Scientist: How does a binder grip a surface where exposed leucines and prolines lie among arginines and a glutamate? That is the problem at this site on aminoglycoside N(3)-acetyltransferase from Pseudomonadota.

The target sequence is: MMLDRFSGLAVRHLSPERFAWLRGQYLKLRNGAGPLLMRLNGRFDSDELKTHLRERLGEDYQVLMVHSSVNALAPMYTGNSLQLLGMLIDLCGPKRTLVMPAFYFGDPRYQGAMDTFTHQPRLDLRRTPSQMGLLTELFRRWPGVLHSKHPVYRVTALGPLAAKITAGHELADTPTGRGTPFDAMAELDASILGIGKTSDVLTQVHHPESVLGDDFPVPWQAQPRQIDMTLVDGAEEIAFAFGNRALLWRRNMHKLKGIMGRKDLREWRFHGVPMFATRAGLVSRKLIDAAARGQTIYDPP

The starting binder, an 81-residue miniprotein, is: MKKYTVEELEEEYKKMKKEYEKRKAETKDPNEKKILKYIGMYLQHLKVFIEIYKNPEKRKKIKTLLEEMNDYHNWIKNLLS

Co-folded model of the target and the binder:
């Protein structure tokens, strides 16, 4: 932002006393930004948002996958997180299926998922919190919501296609490839919506990588040893062999916009709130086609 | 394992929120910062749960949520120990 750039320039050319005073003025302005943000961006309620989303998404979809940040709507949004969830459920209605990622990347006391499951090889799928934002915690507890059975890449869904989307995740060879919720969403060409999020969070990008496997033009980490663990789902216990394999290059989500194009990966602001929309099938197809030409969203070392 | 009423969780929220904000402001430990990030996320969820409970039309759903929130709260307290 302009203020961040100006602040950086001012540091280079000012005495310590003048810098401290300017920094103090900047912090006062930033801390009081809420009333200013409302003046610049206005406010909106759930009905206005629903109308806006209906216009942006159209009617031609059976599945809506949502990435969200409730905090990013403040202070412009007049509703609360439960009202936001209720609006999304109403937007989908009885004929569409609402989907949210509800991932768990491990206990923060350990070094990621592999380390977590080495120390904690028993995981209760109903108790494990989502690390994908507040809305996903409310959604996974909503009556009738189904979850896929994966220790990290759990997906939650409500609606006529929820069983199809969530089934079989525990049997898939990869977390995001064939037989997973991401494969089902690609097949169904789910609408994908970001509310208070940019496309940097688009989880569907992992589907093409897993589908292509060793044919993906970015090298994979050597296959780690698998950890034998137990997934608990109510009275059901499922033996699960967990192994998480990462790509060796750094992902650069800014490259996604170039591959997708502005028509197919739409980004905008609504009352200052970042939004994006795309389609799961389109994302998967375009990234697979780009990979065939050696083009990916990854930066070589 | 303690079973909390909603009123007891509201008291837990107030206490834990104060401690969370103090530790967040003072800590320089990267591991504690990771744990505090989890606690912050939980506190946000707990606040919303309490607000849901105070709405009589939503208490049917909150009864199911109360059991899950108890499990989560006890898990978060174990994370702090």
């Amino acid at each position: 932002m302009m203020l961040d750039r100006f602040s950086g320039l001012a540091v280079r050319h000012l005495s310590p006393e003048r810098f401290a005073w300017l920094r103090g003025q900047y912090l006062k302005l930033r801390n009081g930004a809420g009333p200013l943000l409302m003046r610049l961006n206005g406010r909106f309620d759930s009905d206005e948002l629903k109308t806006h989303l209906r216009e942006r998404l159209g009617e031609d979809y059976q599945v809506l996958m949502v990435h969200s940040s409730v905090n990013a709507l403040a202070p412009m949004y007049t509703g609360n997180s439960l009202q936001l969830l209720g609006m999304l459920i109403d937007l989908c209605g009885p004929k569409r299926t609402l989907v949210m990622p509800a991932f768990y990347f491990g206990d923060p006391r350990y070094q990621g998922a592999m380390d977590t499951f080495t120390h904690q090889p028993r995981l209760d799928l109903r108790r494990t919190p989502s690390q994908m934002g507040l809305l996903t915690e409310l959604f996974r507890r909503w009556p009738g919501v189904l979850h896929s059975k994966h220790p990290v890449y759990r997906v939650t869904a409500l609606g006529p296609l929820a069983a199809k989307i969530t089934a079989g995740h525990e049997l898939a060879d990869t977390p995001t490839g064939r037989g997973t919720p991401f494969d089902a969403m690609a097949e169904l060409d789910a609408s994908i919506l970001g509310i208070g999020k940019t496309s940097d969070v688009l989880t569907q990008v992992h589907h093409p990588e897993s589908v292509l496997g060793d044919d993906f033009p970015v090298p994979w980490q050597a296959q780690p040893r698998q950890i034998d663990m137990t997934l608990v789902d109510g009275a059901e216990e499922i033996a699960f062999a967990f192994g998480n394999r990462a790509l060796l290059w750094r992902r650069n989500m800014h490259k996604l916009k170039g591959i997708m194009g502005r028509k197919d990966l739409r980004e905008w602001r609504f009352h200052g709130v970042p939004m994006f929309a795309t389609r799961a099938g389109l994302v998967s197809r375009k990234l697979i086609d780009a990979a065939a030409r050696g083009q990916t969203i990854y930066d070589p070392p | 394992m303690k079973k909390y009423t909603v009123e007891e969780l509201e008291e837990e929220y107030k206490k834990m929120k104060k401690e969370y904000e103090k530790r967040k402001a003072e800590t320089k430990d990267p591991n504690e910062k990771k744990i505090l990030k989890y606690i912050g996320m939980y506190l946000q969820h707990l606040k919303v749960f309490i607000e849901i409970y105070k709405n009589p039309e939503k208490r049917k759903k909150i009864k199911t949520l109360l059991e899950e929130m108890n499990d989560y709260h006890n898990w978060i307290k174990n994370l702090l120990s």

Colleague: It has to cover the greasy patches while accommodating the charges beside them. All structures and outcomes here are computed predictions, untested by experiment.

Scientist: Suppose I claim that Lys34Glu with Ile35Asp makes a better binder than the start. Do you agree?

Colleague: I disagree; predicted binding is far worse. In the binder's second helix, Lys34 hydrogen-bonds to the backbone of target Pro108 and Tyr110, while Ile35 rests against Pro108 and Arg109. The variant cannot be placed reliably. Carboxylates probably replace neither the hydrogen-bond donor nor the greasy surface. The start remains the running best.

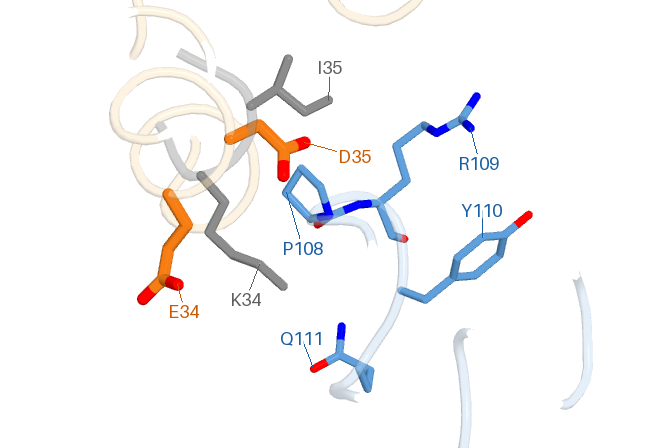
Lys34Glu and Ile35Asp laid onto the earlier pose near target Pro108, Arg109 and Tyr110, with old side chains gray, new ones orange and target residues blue. Here and below, any dashes link polar atoms that lie close in one sampled model; the discussion ignores those that don't recur across predictions.

Scientist: Is the Lys63Pro variant going to bind worse?

Colleague: No, it is predicted to bind far better and becomes the running best. Lys63, in a binder loop, has no lasting target contact, whereas proline sits against target Pro143. Other contacts rearrange, with binder Val48 reaching target Leu134 and binder Phe49 reaching Leu138. The added nonpolar packing may explain the gain.

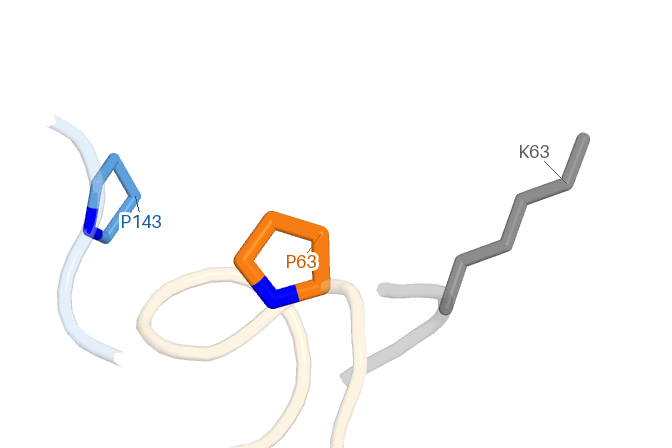
Lys63Pro beside target Pro143.

Scientist: Does Lys28Thr with Asn78Glu weaken or strengthen binding?

Colleague: It weakens predicted binding, so neither is kept. Binder loop position 28 has no steady target contact either way. In the fourth helix, Asn78 makes a backbone hydrogen bond to target Arg109, which Glu78 only grazes despite its opposite charge.

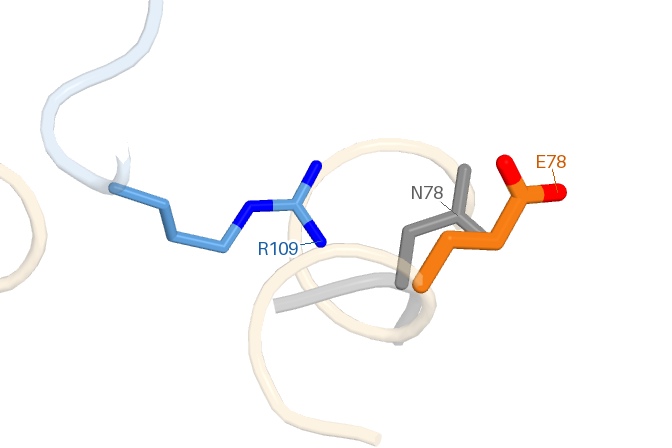
Asn78Glu beside target Arg109.

Scientist: Is the variant with Ile62Asp and Pro63Ile worse than the running best?

Colleague: Yes, far worse in the prediction, and it is dropped. Binder Ile62 lies against target Leu138 and Arg141, next to the contact with Pro143, and the variant has no dependable pose. Burying a carboxylate against leucine could be costly, but either mutation may be responsible.

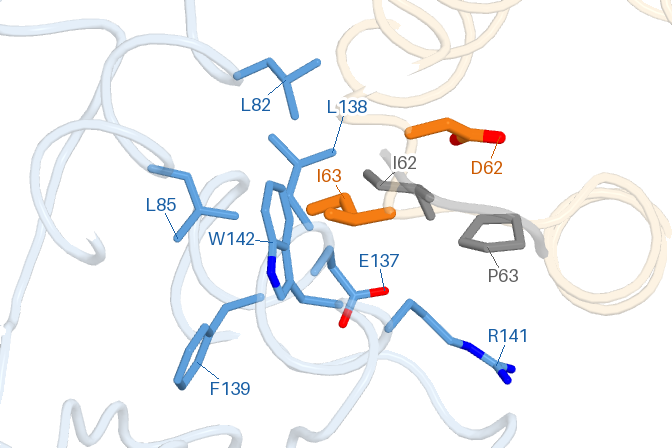
Ile62Asp and Pro63Ile laid onto the earlier pose near target Leu82, Leu138, Arg141 and Trp142.

Scientist: What verdict would you give Lys28Thr alone?

Colleague: Neutral; predicted binding is flat, and Lys28 stays. Neither residue engages the target, which points to Asn78Glu as the likely liability in the earlier pair.

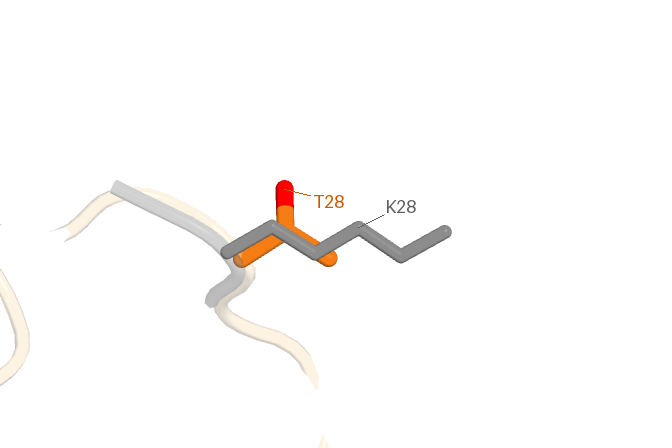
Lys28Thr, with no target residue close enough to draw.

Scientist: Does Lys58Leu with Asn78Leu retain, exceed or fall short of the running best's binding?

Colleague: It is predicted to retain it, and is not adopted. In the binder's third helix, Leu58 touches target Leu82 as lysine does. Binder Leu78 trades the hydrogen bond with target Arg109 for packing, so that bond appears dispensable.

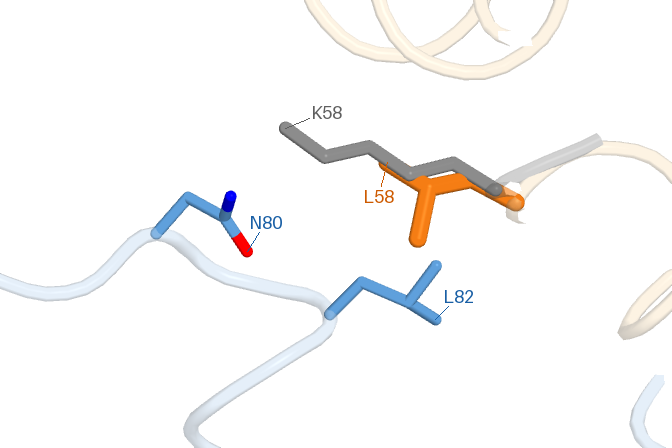
Lys58Leu near target Asn80 and Leu82.

Scientist: Say I claim that Ile35Val with Lys58Glu beats the running best. Agree or disagree?

Colleague: Agree; it is predicted to bind better, and both mutations carry forward. Binder Val35 keeps the contacts with target Pro108 and Arg109. Binder Glu58 still lies against target Leu82 and adds a hydrogen bond to Asn80, whose amide can donate to a carboxylate. That bond plausibly helps, though neither mutation is isolated.

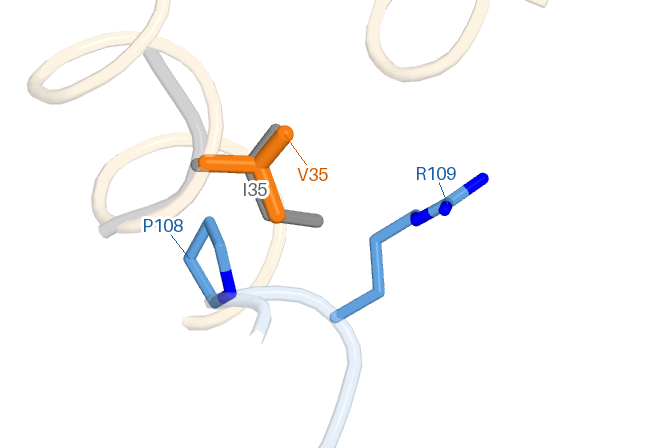
Ile35Val beside target Pro108 and Arg109.

Scientist: Will the Pro63Met variant bind worse?

Colleague: No, about equally by prediction, so Pro63 stays. Methionine keeps the contact with target Pro143 and adds a backbone-to-backbone hydrogen bond with Arg141, while binder Asp71 loses its salt bridge to that arginine. Reaching Pro143 may matter more than having proline's ring.

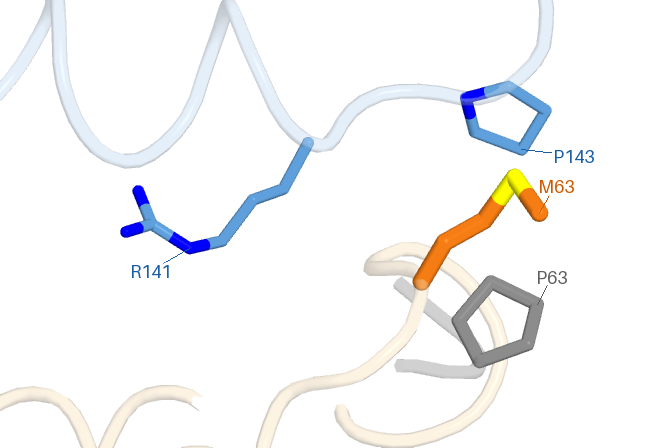
Pro63Met near target Arg141 and Pro143.

Scientist: Do Val35Gln and Tyr72Arg together weaken or strengthen binding?

Colleague: Neither; modelled binding is steady, and the running best stands. Binder Gln35 covers the same target residues as valine. In the fourth helix, Tyr72 touches and hydrogen-bonds to target Glu137. Arginine forms a salt bridge there instead but also approaches target Arg140, so attraction and repulsion may cancel.

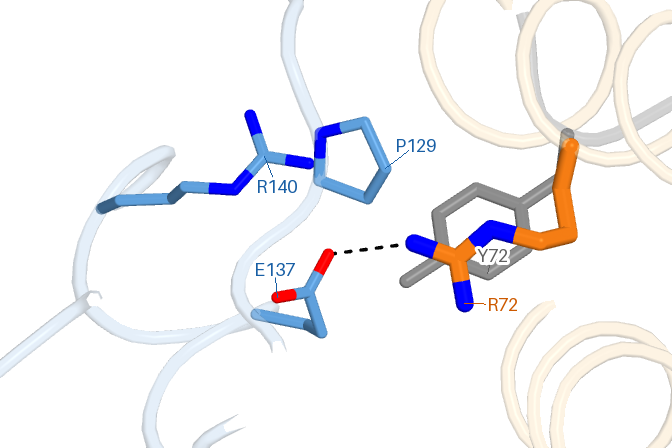
Tyr72Arg near target Pro129, Glu137 and Arg140.

Scientist: Is the Gln44His variant worse at binding than the running best?

Colleague: No, their predictions are comparable, and Gln44 stays. This second-helix glutamine hydrogen-bonds to target Asn71, whereas histidine merely brushes Asn71 and Leu134. The bond seems to contribute little.

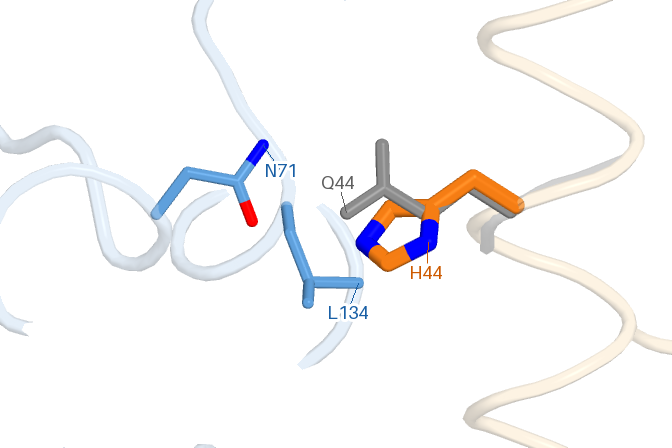
Gln44His near target Asn71 and Leu134.

Scientist: What is your verdict on Ile62Trp with Pro63Val?

Colleague: Unfavourable; predicted binding drops sharply, and both are discarded. Binder Ile62 fits among target Leu82, Leu138 and Arg141. Tryptophan loses Leu82, valine loses Pro143, and binder Lys61 comes away from target Trp142. The loop may not accommodate these shapes, though their effects cannot be separated.

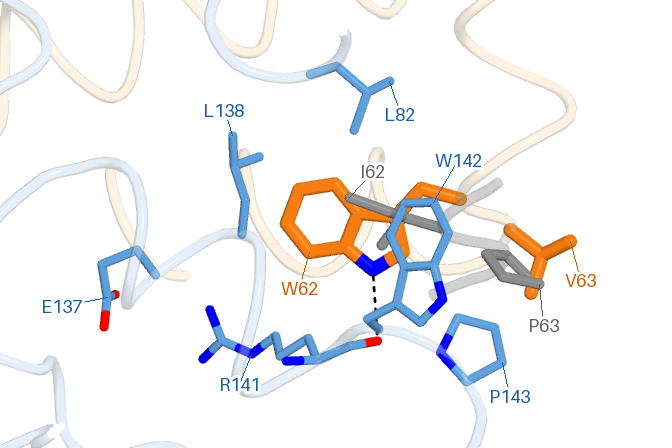
Ile62Trp and Pro63Val near target Leu82, Leu138, Arg141, Trp142 and Pro143.

Scientist: Does Val35Ile with Glu68Leu match, exceed or fall short of the running best?

Colleague: It exceeds it in predicted binding and takes its place. Binder position 35 returns to isoleucine with the same contacts. In the fourth helix, Glu68 forms salt bridges with target Arg140 and Arg141 but sits close to the negative Glu137. Leucine gives up the bridges, removes that repulsion and still lies along Arg141, which gains a hydrogen bond from binder Thr64 and a salt bridge from binder Glu67. Relieving the repulsion is a plausible cause, though the mutations come together.

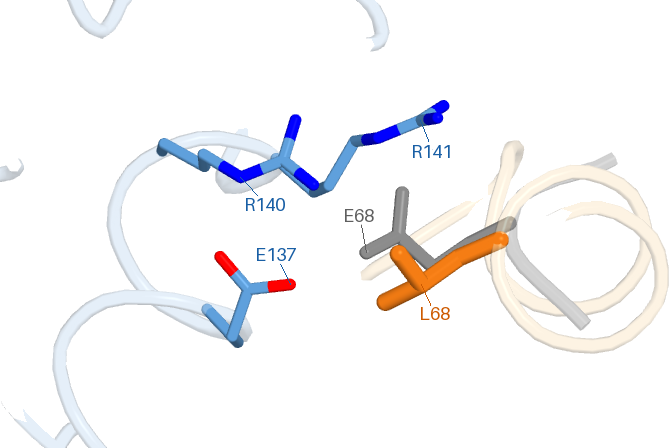
Glu68Leu near target Glu137, Arg140 and Arg141.

Scientist: My next claim is that Ile62Ala with Asp71Ser improves binding. Do you agree?

Colleague: I disagree; it is predicted to bind worse and is set aside. Binder Ala62 reaches only target Leu82, giving up Leu138 and Arg141. In the fourth helix, Asp71 forms salt bridges with target Arg127 and Arg141, while serine finds no steady partner. Either loss could account for the decline.

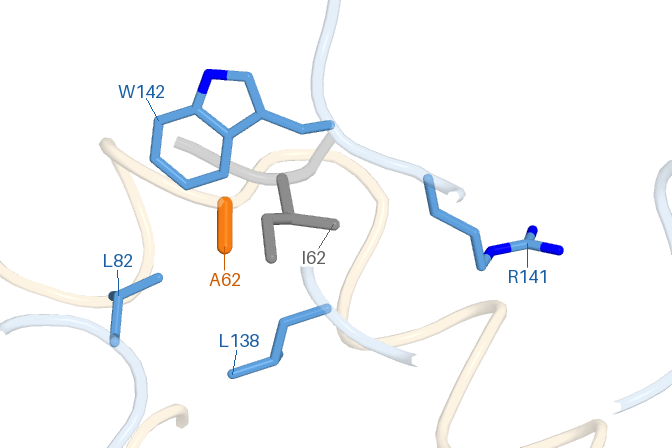
Ile62Ala near target Leu82, Leu138, Arg141 and Trp142.

Scientist: Is His45Met with Lys61Leu going to bind worse?

Colleague: Yes, far worse by prediction, so neither is kept. Local contacts do not explain it. In the second helix, Met45 keeps histidine's contact with target Leu134 and adds Glu137, and in the third, Leu61 touches target Leu82 and Trp142 as lysine does. However, the binder shifts, and its Lys34 loses the hydrogen bonds to the target backbone.

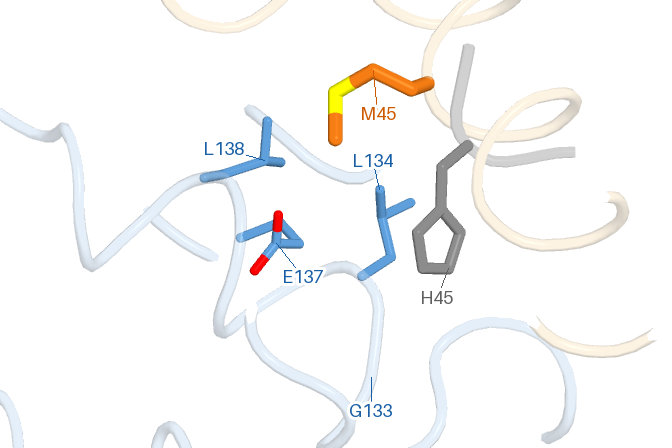
His45Met near target Gly133, Leu134, Glu137 and Leu138.

Scientist: Does Asp71Glu weaken or strengthen binding?

Colleague: Neither; computed binding holds steady, and Asp71 stays. The longer acid preserves the salt bridges with target Arg127 and Arg141, suggesting that charge matters more than length here.

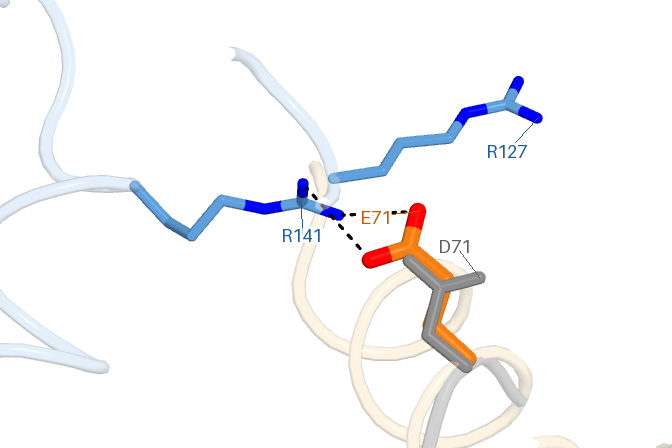
Asp71Glu near target Arg127 and Arg141.

Scientist: Is His45Leu with Ile62Tyr worse than the running best?

Colleague: Yes, predicted binding is far worse, and the variant is dropped. Binder Leu45 still touches target Leu134, while binder Tyr62 keeps Leu82 but exchanges Leu138 and Arg141 for Trp142. Again the binder shifts and loses its Lys34 hydrogen bonds. Both shifted variants replace His45, hinting that it helps set the pose, but neither changes it alone.

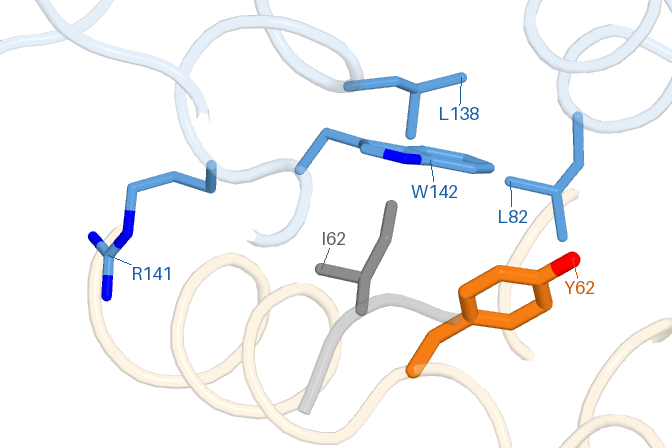
Ile62Tyr near target Leu82, Leu138, Arg141 and Trp142.

Scientist: Which design is best overall?

Colleague: The one that differs from the start by Lys58Glu, Lys63Pro and Glu68Leu. It is predicted to bind far better than the start, with a confidently modelled interface.

Its sequence is: MKKYTVEELEEEYKKMKKEYEKRKAETKDPNEKKILKYIGMYLQHLKVFIEIYKNPEERKKIPTLLELMNDYHNWIKNLLS

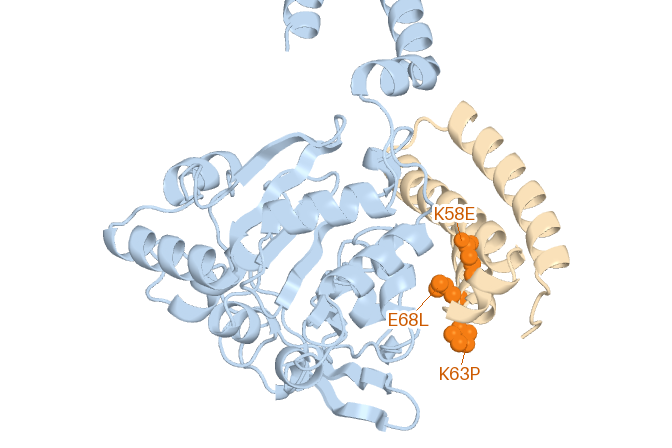
The final complex, with the target pale blue, the binder pale orange and side chains that differ from the start as orange spheres.

Scientist: So what does this target want from a binder?

Colleague: The predictions favour a nonpolar centre, with binder Val48, Phe49, Ile52 and Ile62 covering target Leu82, Leu134 and Leu138. Proline or methionine at binder position 63 reaches target Pro143. At the target loop around Pro108, they favour a hydrogen-bond donor such as binder Lys34 and an uncharged side chain that packs at 35.

Around that centre, they favour binder acids at 67 and 71 facing target Arg127 and Arg141, glutamate at 58 facing target Asn80, and leucine at 68, where an acid sits near target Glu137.

They disfavour acids at binder positions 34 and 35 together, and probably glutamate at 78. Every variant that makes Ile62 charged, tiny or aromatic, or replaces His45, also fares worse. Each carries a second mutation, so the blame is uncertain, but keeping Ile62 and His45 is the choice the predictions support.